User: The target is a carboxymethylenebutenolidase from Actinomycetes: MTAVQGTDVDIRTEDGTADAYLAHPGDGQARPAVLFYMDAFGLRPQLRSMADRLAAAGYTVLVPNVFYRHGRAPVVELPEFIDAAARPGLFARLGPLIGELTPEVSMRDAGAFLRWLAECPVAADGPVAVTGYCMGARLALFTAGTYPARVAAAAGFHGGRLATETPDSPHLVAGHVTAELYFGHADQDPSLPPEQIARLEDALTAAGVRHRCEVYTGAPHGYTQADTAEYHEEAAERHWAALLDLLKRTF
The starting nanobody is: QVQLVESGGGSVQAGGSLRLSCAASGTLSDFYAVGWFRQAPGKEREGVAALRTLVGKTYYADSVKGRFTVSLDNAKNTVYLQMNSLKPEDTALYYCAAGEWGGGPILGPEGYDYWGQGTQVTVSA

In silico complex, binder last:
């Protein structure tokens, strides 16, 4: 197993400069690329550790700070461990930032991230995979539908608001998706009620998208995040198995 | 490797009923879809009924709508096909199938990865 190298990089976008974490095997060989969309808490040691785990498995992983318009990560002060008492205050501060990531804004950024990977010496030529967590699951689905030639596979975990009734809902891009999709939904997640799960599944089925959606019984929203009270080790390991299997089928 | 085993086939007069069962060595609710297909002599295999396991939604061929019902019993890990008002044209070898992935036609065989050996249904006039 080759040692993992992690590097902070800057990505030019139309709206500014996005700081990002790049993780890859240290042998310098070009590897299949993964675009990793953060949860709302943002780029932090937990996400760097997750990117390193993917890099140890043989992938080049880019984790952009999607809140870069508000500063370099961290864009809000975070405790080392995010307990249940801290969450309401953090989401009150992060909510407006999340709201600014409309499909137009976030997909303009996605184009820049994908272009950066196409020029990256340690990223293999060809389409990439995308993985995303919480709000990042929305971004992963949007990216797969907006840039179908650049995305071979996409996965979303404990995503919310994936199939709303509003015109900006990510499930509405299903007709443009050519990637294989996987979703590991949290159980009893208020942000993704059963009617949204059904609507997403229906949209993917109707569009002929190769996909699999699962609900991880007992796993709350945020189940992959070991620096939070929502961490659920069994579900987090299930997500790793599903994600790595998807990547192996893809590359 | 998942094995599927059908049972409940047999002979019945037109207008009668039969209930097919399919047992599986793997958990059926872990598949994207489970379904029933049939093949009459000299014809291509056709989808009859299917169920998407996550949301419980069911699909039926036009020729069987209102007469056949597909269901999944998670506690028994068994998928059923209740066939009512049977017609001679329902005579066929009936297969249980399970598919891991969405993306193909739900009643199309190309979306299914595992197949049973089939159980014969014969409907006499």
């Amino acid at each position: 197993m080759t040692a993992v190298q992690g590097t902070d990089v800057d990505i030019r976008t139309e709206d500014g400069t996005a700081d990002a974490y790049l993780a890859h095997p240290g042998d310098g060989q070009a590897r299949p690329a993964v675009l990793f969309y953060m949860d709302a808490f943002g780029l932090r040691p937990q996400l760097r550790s997750m990117a390193d785990r993917l890099a140890a498995a043989g992938y080049t992983v880019l984790v952009p700070n999607v809140f870069y318009r508000h500063g370099r990560a961290p864009v809000v002060e975070l405790p080392e461990f995010i307990d249940a008492a801290a969450r309401p205050g953090l989401f009150a501060r992060l909510g407006p930032l999340i709201g600014e990531l409309t499909p137009e804004v976030s997909m303009r950024d996605a184009g820049a991230f994908l272009r950066w990977l196409a020029e990256c010496p340690v990223a293999a030529d060809g389409p990439v995979a995308v993985t995303g967590y919480c709000m990042g699951a929305r971004l992963a689905l949007f990216t797969a539908g907006t840039y179908p030639a650049r995305v071979a596979a996409a996965a979303g975990f404990h995503g919310g608001r994936l199939a709303t009734e509003t015109p900006d809902s990510p499930h509405l891009v299903a007709g443009h998706v050519t990637a294989e999709l996987y979703f590991g939904h949290a159980d009893q997640d208020p942000s993704l009620p059963p009617e949204q799960i059904a609507r997403l599944e229906d949209a993917l089925t109707a569009a002929g998208v190769r996909h699999r959606c699962e609900v991880y019984t007992g796993a709350p929203h945020g189940y992959t995040q070991a620096d939070t009270a929502e961490y659920h080790e069994e579900a987090a390991e299930r997500h790793w198995a599903a994600l790595l299997d998807l990547l192996k089928r893809t590359f | 490797q998942v094995q599927l085993v059908e049972s409940g086939g047999g002979s019945v007069q037109a207008g009668g009923s039969l209930r097919l069962s399919c047992a599986a060595s793997g958990t059926l609710s872990d598949f994207y879809a489970v379904g029933w297909f049939r093949q009459a002599p000299g014809k291509e295999r056709e989808g009859v009924a299917a169920l998407r396991t996550l949301v419980g939604k069911t699909y039926y061929a036009d020729s069987v709508k209102g007469r056949f019902t597909v269901s999944l019993d998670n506690a028994k890990n068994t998928v059923y096909l209740q066939m009512n008002s049977l017609k001679p044209e329902d005579t066929a070898l009936y297969y249980c199938a399970a598919g891991e992935w969405g993306g193909g036609p739900i009643l199309g065989p190309e979306g299914y990865d595992y197949w049973g050996q089939g159980t014969q249904v014969t409907v006499s006039a």
How does it sit?

Advisor: All structures and binding effects here are computed, not measured. Numbering runs sequentially along each chain, not by an antibody scheme.

The binder covers a target helix and a neighboring loop and strand. In CDR1, Asp30 makes a backbone hydrogen bond to target Arg212, while Tyr32 rests against Glu201 and His211 and hydrogen-bonds to Thr205. In CDR2, Arg52 and Lys57 form salt bridges with target Asp202, and Leu54 and Val55 lie along the helix. In CDR3, Trp101 nestles among the target's Glu180, Arg210, His211, Arg212 and Arg249, while Gly102 and Gly103 pair backbone to backbone with His211 and Val209.

User: D30W with G102W: good idea or bad idea for binding?

Advisor: Bad idea; predicted binding drops sharply. Asp30 and Gly102 both make backbone hydrogen bonds to the target, and the mutant has no reliable pose. Tryptophan may not fit where glycine hugs the strand, but either swap could be responsible.

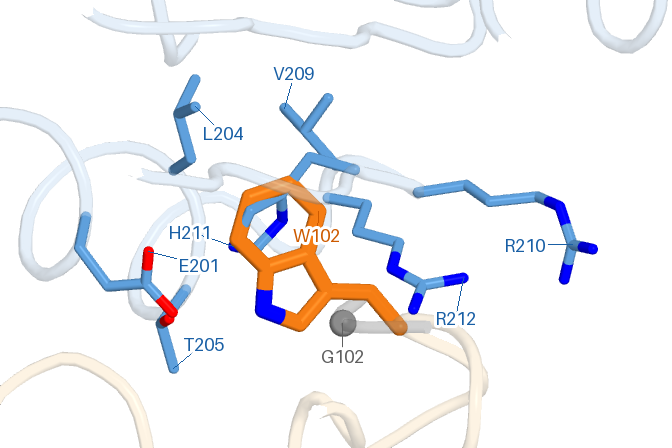
G102W laid onto the earlier pose near target His211, with the old side chain gray, the new one orange and target residues blue. Here and below, any dashes link polar atoms that lie close in one sampled model; the text counts only contacts that most of the models share.

User: Do L54M and E100T hurt binding?

Advisor: Yes, badly, in the prediction. Leu54 sits against target Ile197, Glu201 and Cys213, whereas Glu100 only grazes Arg212. Flexible methionine might fill leucine's place less well, but with no trustworthy pose the cause stays open.

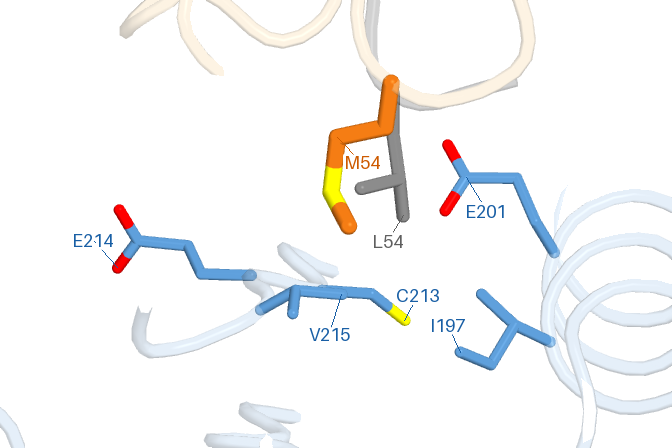
L54M laid onto the earlier pose near target Ile197, Glu201 and Cys213.

User: For E100Y plus G103R, which way does binding move?

Advisor: Steeply downward, as modelled, with no convincing pose. Glu100 has little contact to lose, but Gly103 bonds to target Val209. An arginine there could be repelled by neighboring Arg210, though the tyrosine may also contribute.

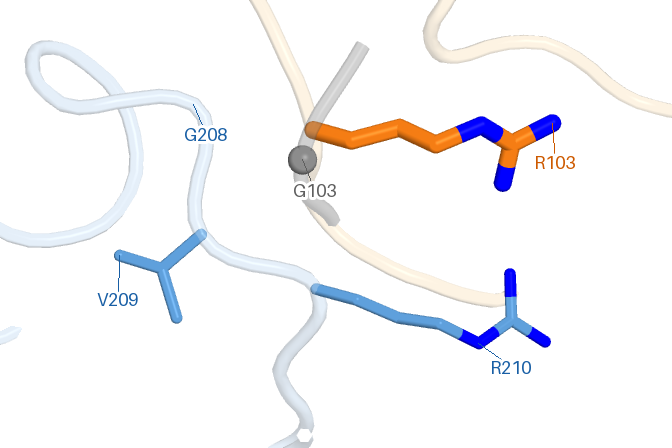
G103R with target Gly208, Val209 and Arg210.

User: With R52L, does the binder hold on any differently?

Advisor: Yes, it is predicted to hold on better, making this the best design so far. Arg52 lies against target Glu201, forms a salt bridge with Asp202 and hydrogen-bonds to Thr205; leucine merely brushes Glu201 and Thr205. The binder's Ile106 now settles against Thr205, while Tyr32 loses its packing on Glu201. The contacts don't readily explain the gain, though arginine's bonds may not repay the cost of shedding its water.

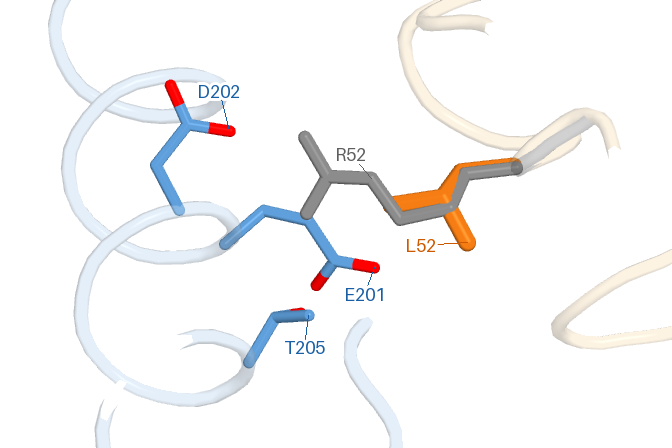
R52L with target Glu201, Asp202 and Thr205.

User: Do L52R and W101R tend to improve or spoil binding?

Advisor: They are predicted to spoil it severely, leaving no dependable pose. Arg52 simply restores the starting residue, which allowed a pose, so suspicion falls on Arg101. It replaces an aromatic ring with a positive charge among target Arg210, Arg212 and Arg249.

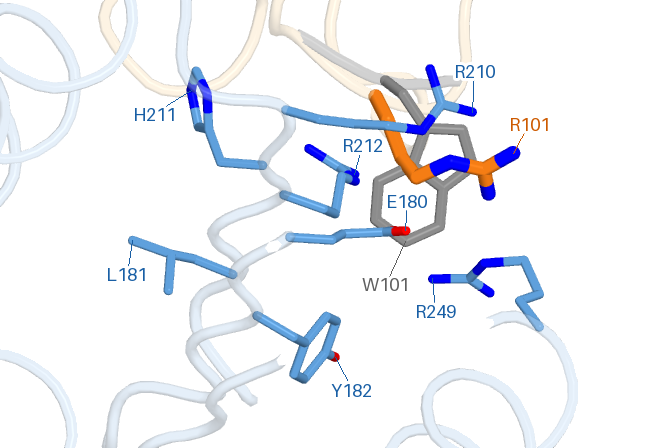
W101R with target Glu180, Arg210, Arg212 and Arg249.

User: V55T with W101F: good idea or bad?

Advisor: Good idea; predicted affinity rises, and both swaps join Leu52 in the best design so far. Thr55 keeps valine's contacts with target Ala198 and Glu201, and Leu54 gains packing against Glu201. Phe101 gives up tryptophan's contact with His211 but stays against the arginines. A smaller ring may be enough there, and threonine may suit the polar helix surface, but their shares can't be separated.

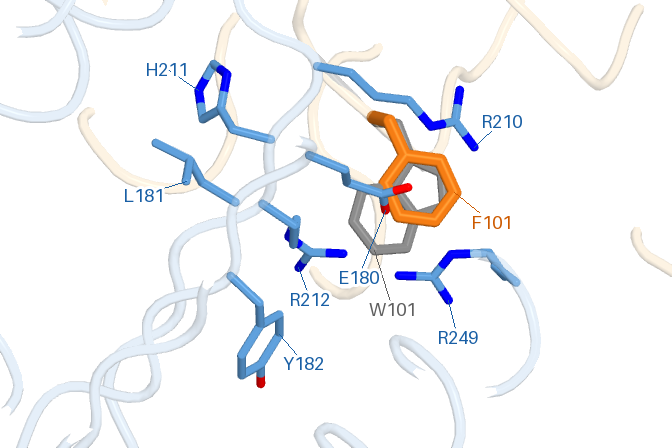
W101F with target Arg210, His211, Arg212 and Arg249.

User: Do G103R and I106Q hurt binding?

Advisor: Yes, the predicted loss is large. Position 103 trades its backbone bond to target Val209 for an arginine pressed against Arg210, where like charges probably repel. Gln106 hydrogen-bonds to Thr205 in place of isoleucine's packing. Around target Glu201, Tyr32 and Leu52 gain contact while Leu54 and Thr55 lose it, so new hydrogen bonds alone don't ensure improvement.

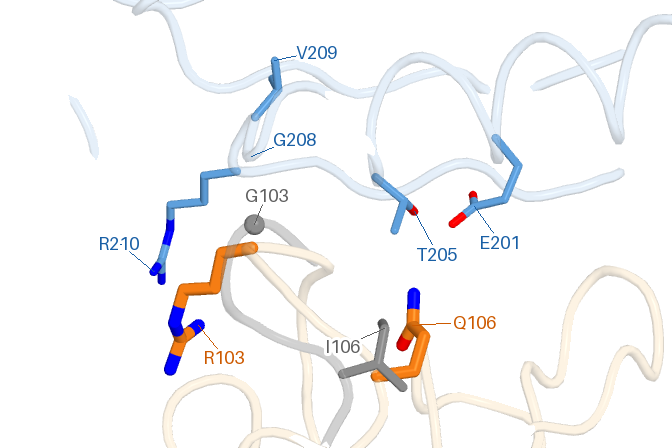
G103R and I106Q with target Thr205, Val209 and Arg210.

User: What direction does binding take with S29K and G102N?

Advisor: Far downward, by prediction, and no clear pose emerges. Ser29 only skims target Arg212, where lysine would bring a like charge. Asparagine could crowd Gly102's backbone pairing with His211. Either might explain the loss.

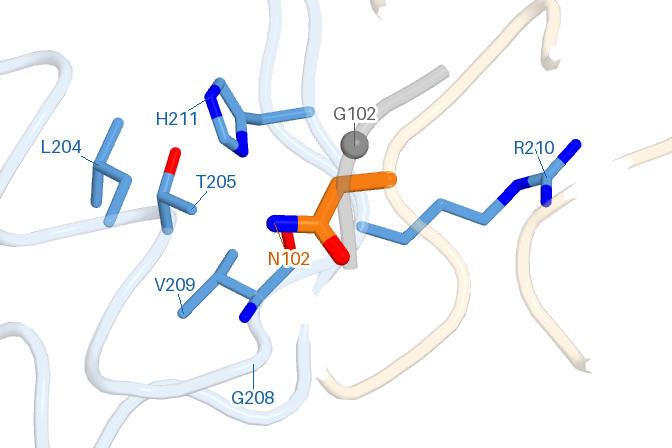
G102N with target Val209, Arg210 and His211.

User: Do F101Y and G103L change the binder's hold?

Advisor: Yes, its modelled hold is much weaker, with no credible pose. Tyrosine adds a hydroxyl to the ring among the target's arginines, and leucine adds bulk where Gly103 bonds to Val209. Since the larger tryptophan fits at 101, ring size alone seems an unlikely cause.

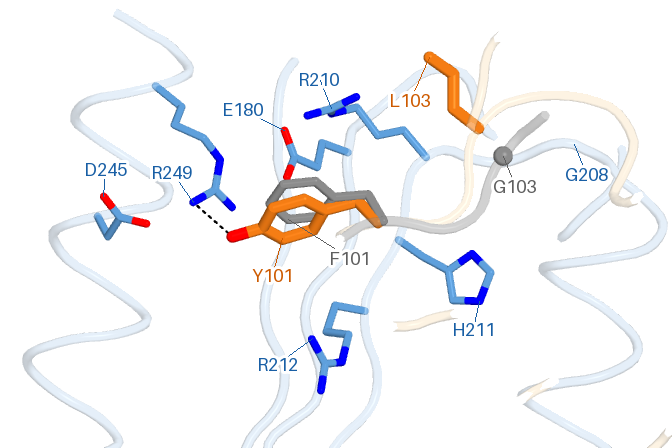
F101Y and G103L with target Arg210, Arg212 and Arg249.

User: Would F31L with L52W improve or spoil binding?

Advisor: The prediction is that they spoil it badly. Phe31 has only a glancing contact with target Arg212, as Leu52 does with Glu201 and Thr205. A broad, rigid tryptophan might crowd the helix, but the mutant has no reliable pose to confirm that.

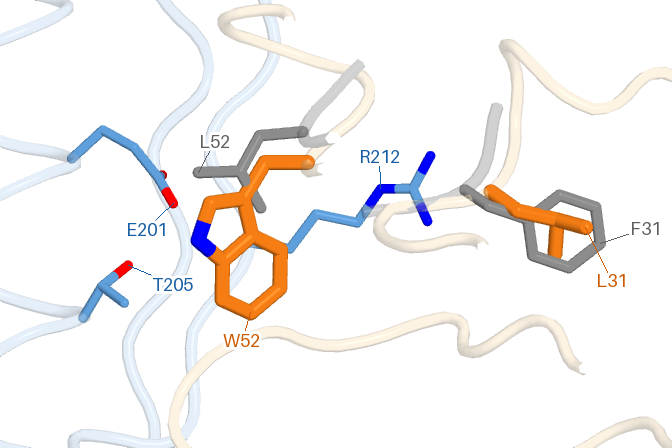
L52W and F31L with target Glu201, Thr205 and Arg212.

User: Y32S: good idea or bad?

Advisor: Bad idea; computed binding falls a long way. Tyr32 lies against target Glu201 and His211 and hydrogen-bonds to Thr205, while serine scarcely reaches Arg212. The pose shifts, Leu54 leaves Ile197 and Glu214, and Gly103 loses its bond to Val209. The tyrosine appears to steady the other loops too.

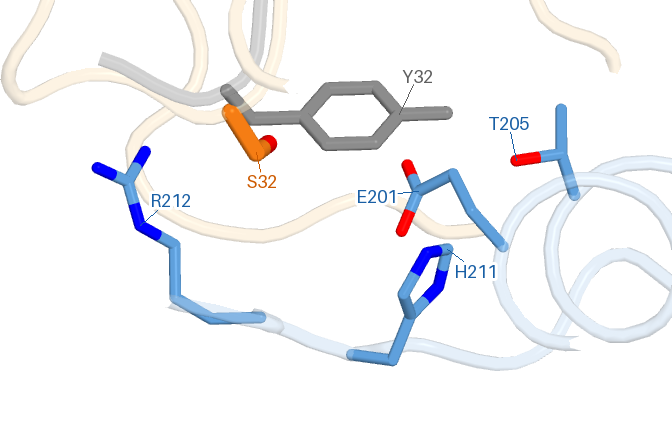
Y32S with target Glu201, Thr205, His211 and Arg212.

User: Do G103T and I106V hurt binding?

Advisor: No, they are predicted to help, and both carry forward into the best design so far. Thr103 gives up the backbone bond to target Val209 and rests against Arg210, while the shorter Val106 eases away from Thr205. A compact, neutral side chain plausibly suits Arg210 better than another arginine, though neither swap can take sole credit.

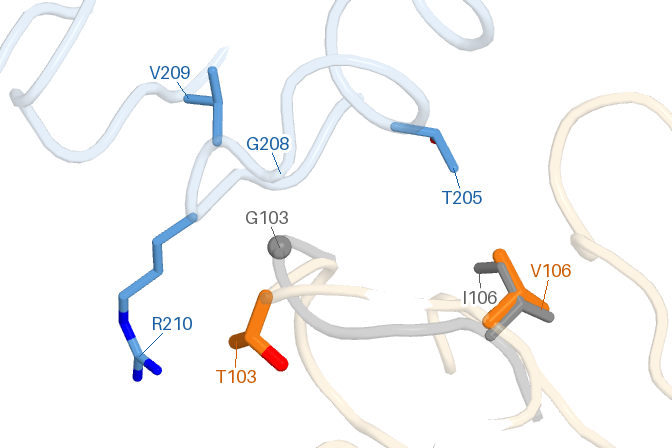
G103T and I106V with target Thr205, Val209 and Arg210.

User: Which way does binding go with Y59M and F101L?

Advisor: Sharply downward, in the prediction. Met59 loses tyrosine's faint contact with target Thr205. Leu101 only brushes its neighbors, giving up phenylalanine's packing against Arg210, Arg212 and Arg249, and Thr55 slips off Glu201. The missing ring is the likelier cause, since aromatic faces pair well with arginine.

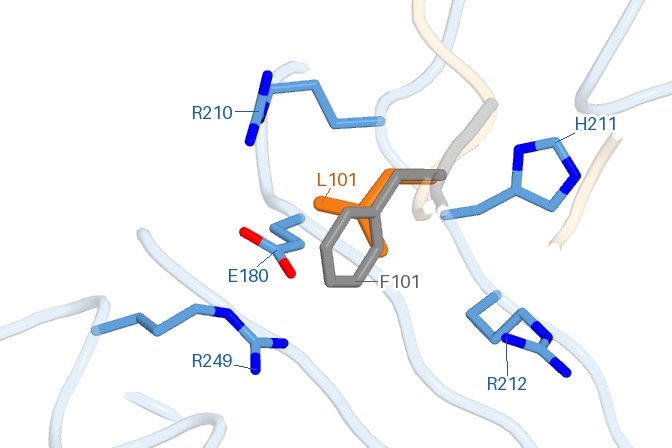
F101L with target Arg210, Arg212 and Arg249.

User: Does Y32N alter the hold?

Advisor: Yes, the binder is expected to hold far less well. Asparagine just grazes target Glu201, His211 and Arg212, losing tyrosine's packing and its bond to Thr205. As with serine, polarity apparently cannot replace the ring's reach.

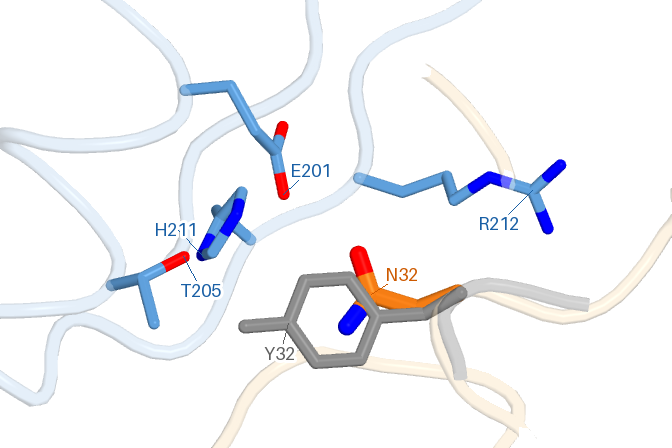
Y32N with target Glu201, Thr205, His211 and Arg212.

User: Do F31L and G104S improve or spoil binding?

Advisor: They spoil predicted binding, though less drastically. Leu31 grazes target Arg212 just as phenylalanine does. Ser104 presses against Gly208, which glycine hardly touches. The contacts don't explain the decline; reduced loop flexibility is one possibility.

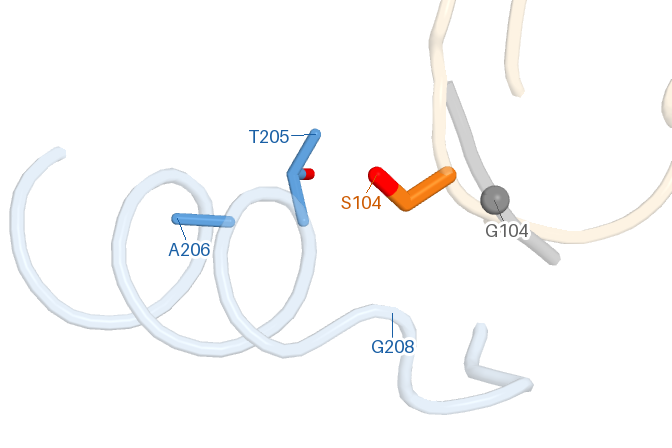
G104S with target Thr205, Ala206 and Gly208.

User: Which design comes out best overall?

Advisor: The one carrying R52L, V55T, W101F, G103T and I106V. It has a confidently modelled interface and is predicted to bind far better than the start: QVQLVESGGGSVQAGGSLRLSCAASGTLSDFYAVGWFRQAPGKEREGVAALLTLTGKTYYADSVKGRFTVSLDNAKNTVYLQMNSLKPEDTALYYCAAGEFGTGPVLGPEGYDYWGQGTQVTVSA

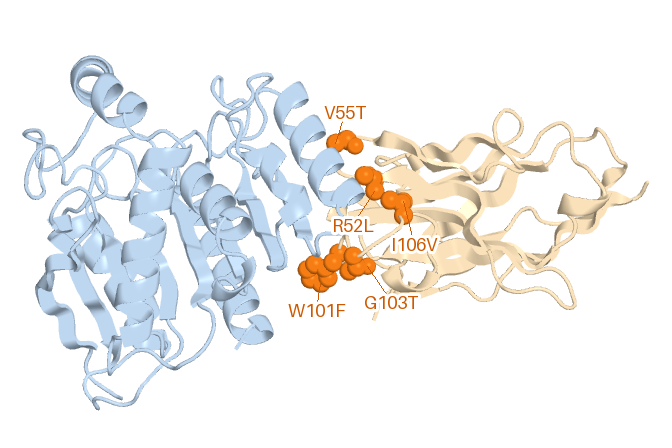
The final complex, with the target pale blue, the binder pale orange and side chains that differ from the start as orange spheres.

User: What does this target want from a binder?

Advisor: The predictions favor aromatic anchors: Tyr32 against target Glu201, Thr205 and His211, and Phe101 among Arg210, Arg212 and Arg249. Along the helix, they favor leucine over arginine at binder position 52, and the best design has Leu54 against Ile197, Thr55 against Ala198 and Lys57 paired with Asp202. Asp30 and Gly102 keep their backbone bonds to the strand, while compact, neutral Thr103 and Val106 do well together.

They disfavor short polar residues at 32. From paired swaps, and so less certainly, they also disfavor losing the ring at 101, adding a side chain at 102, and placing positive charge at 101 or 103 beside the target's arginines.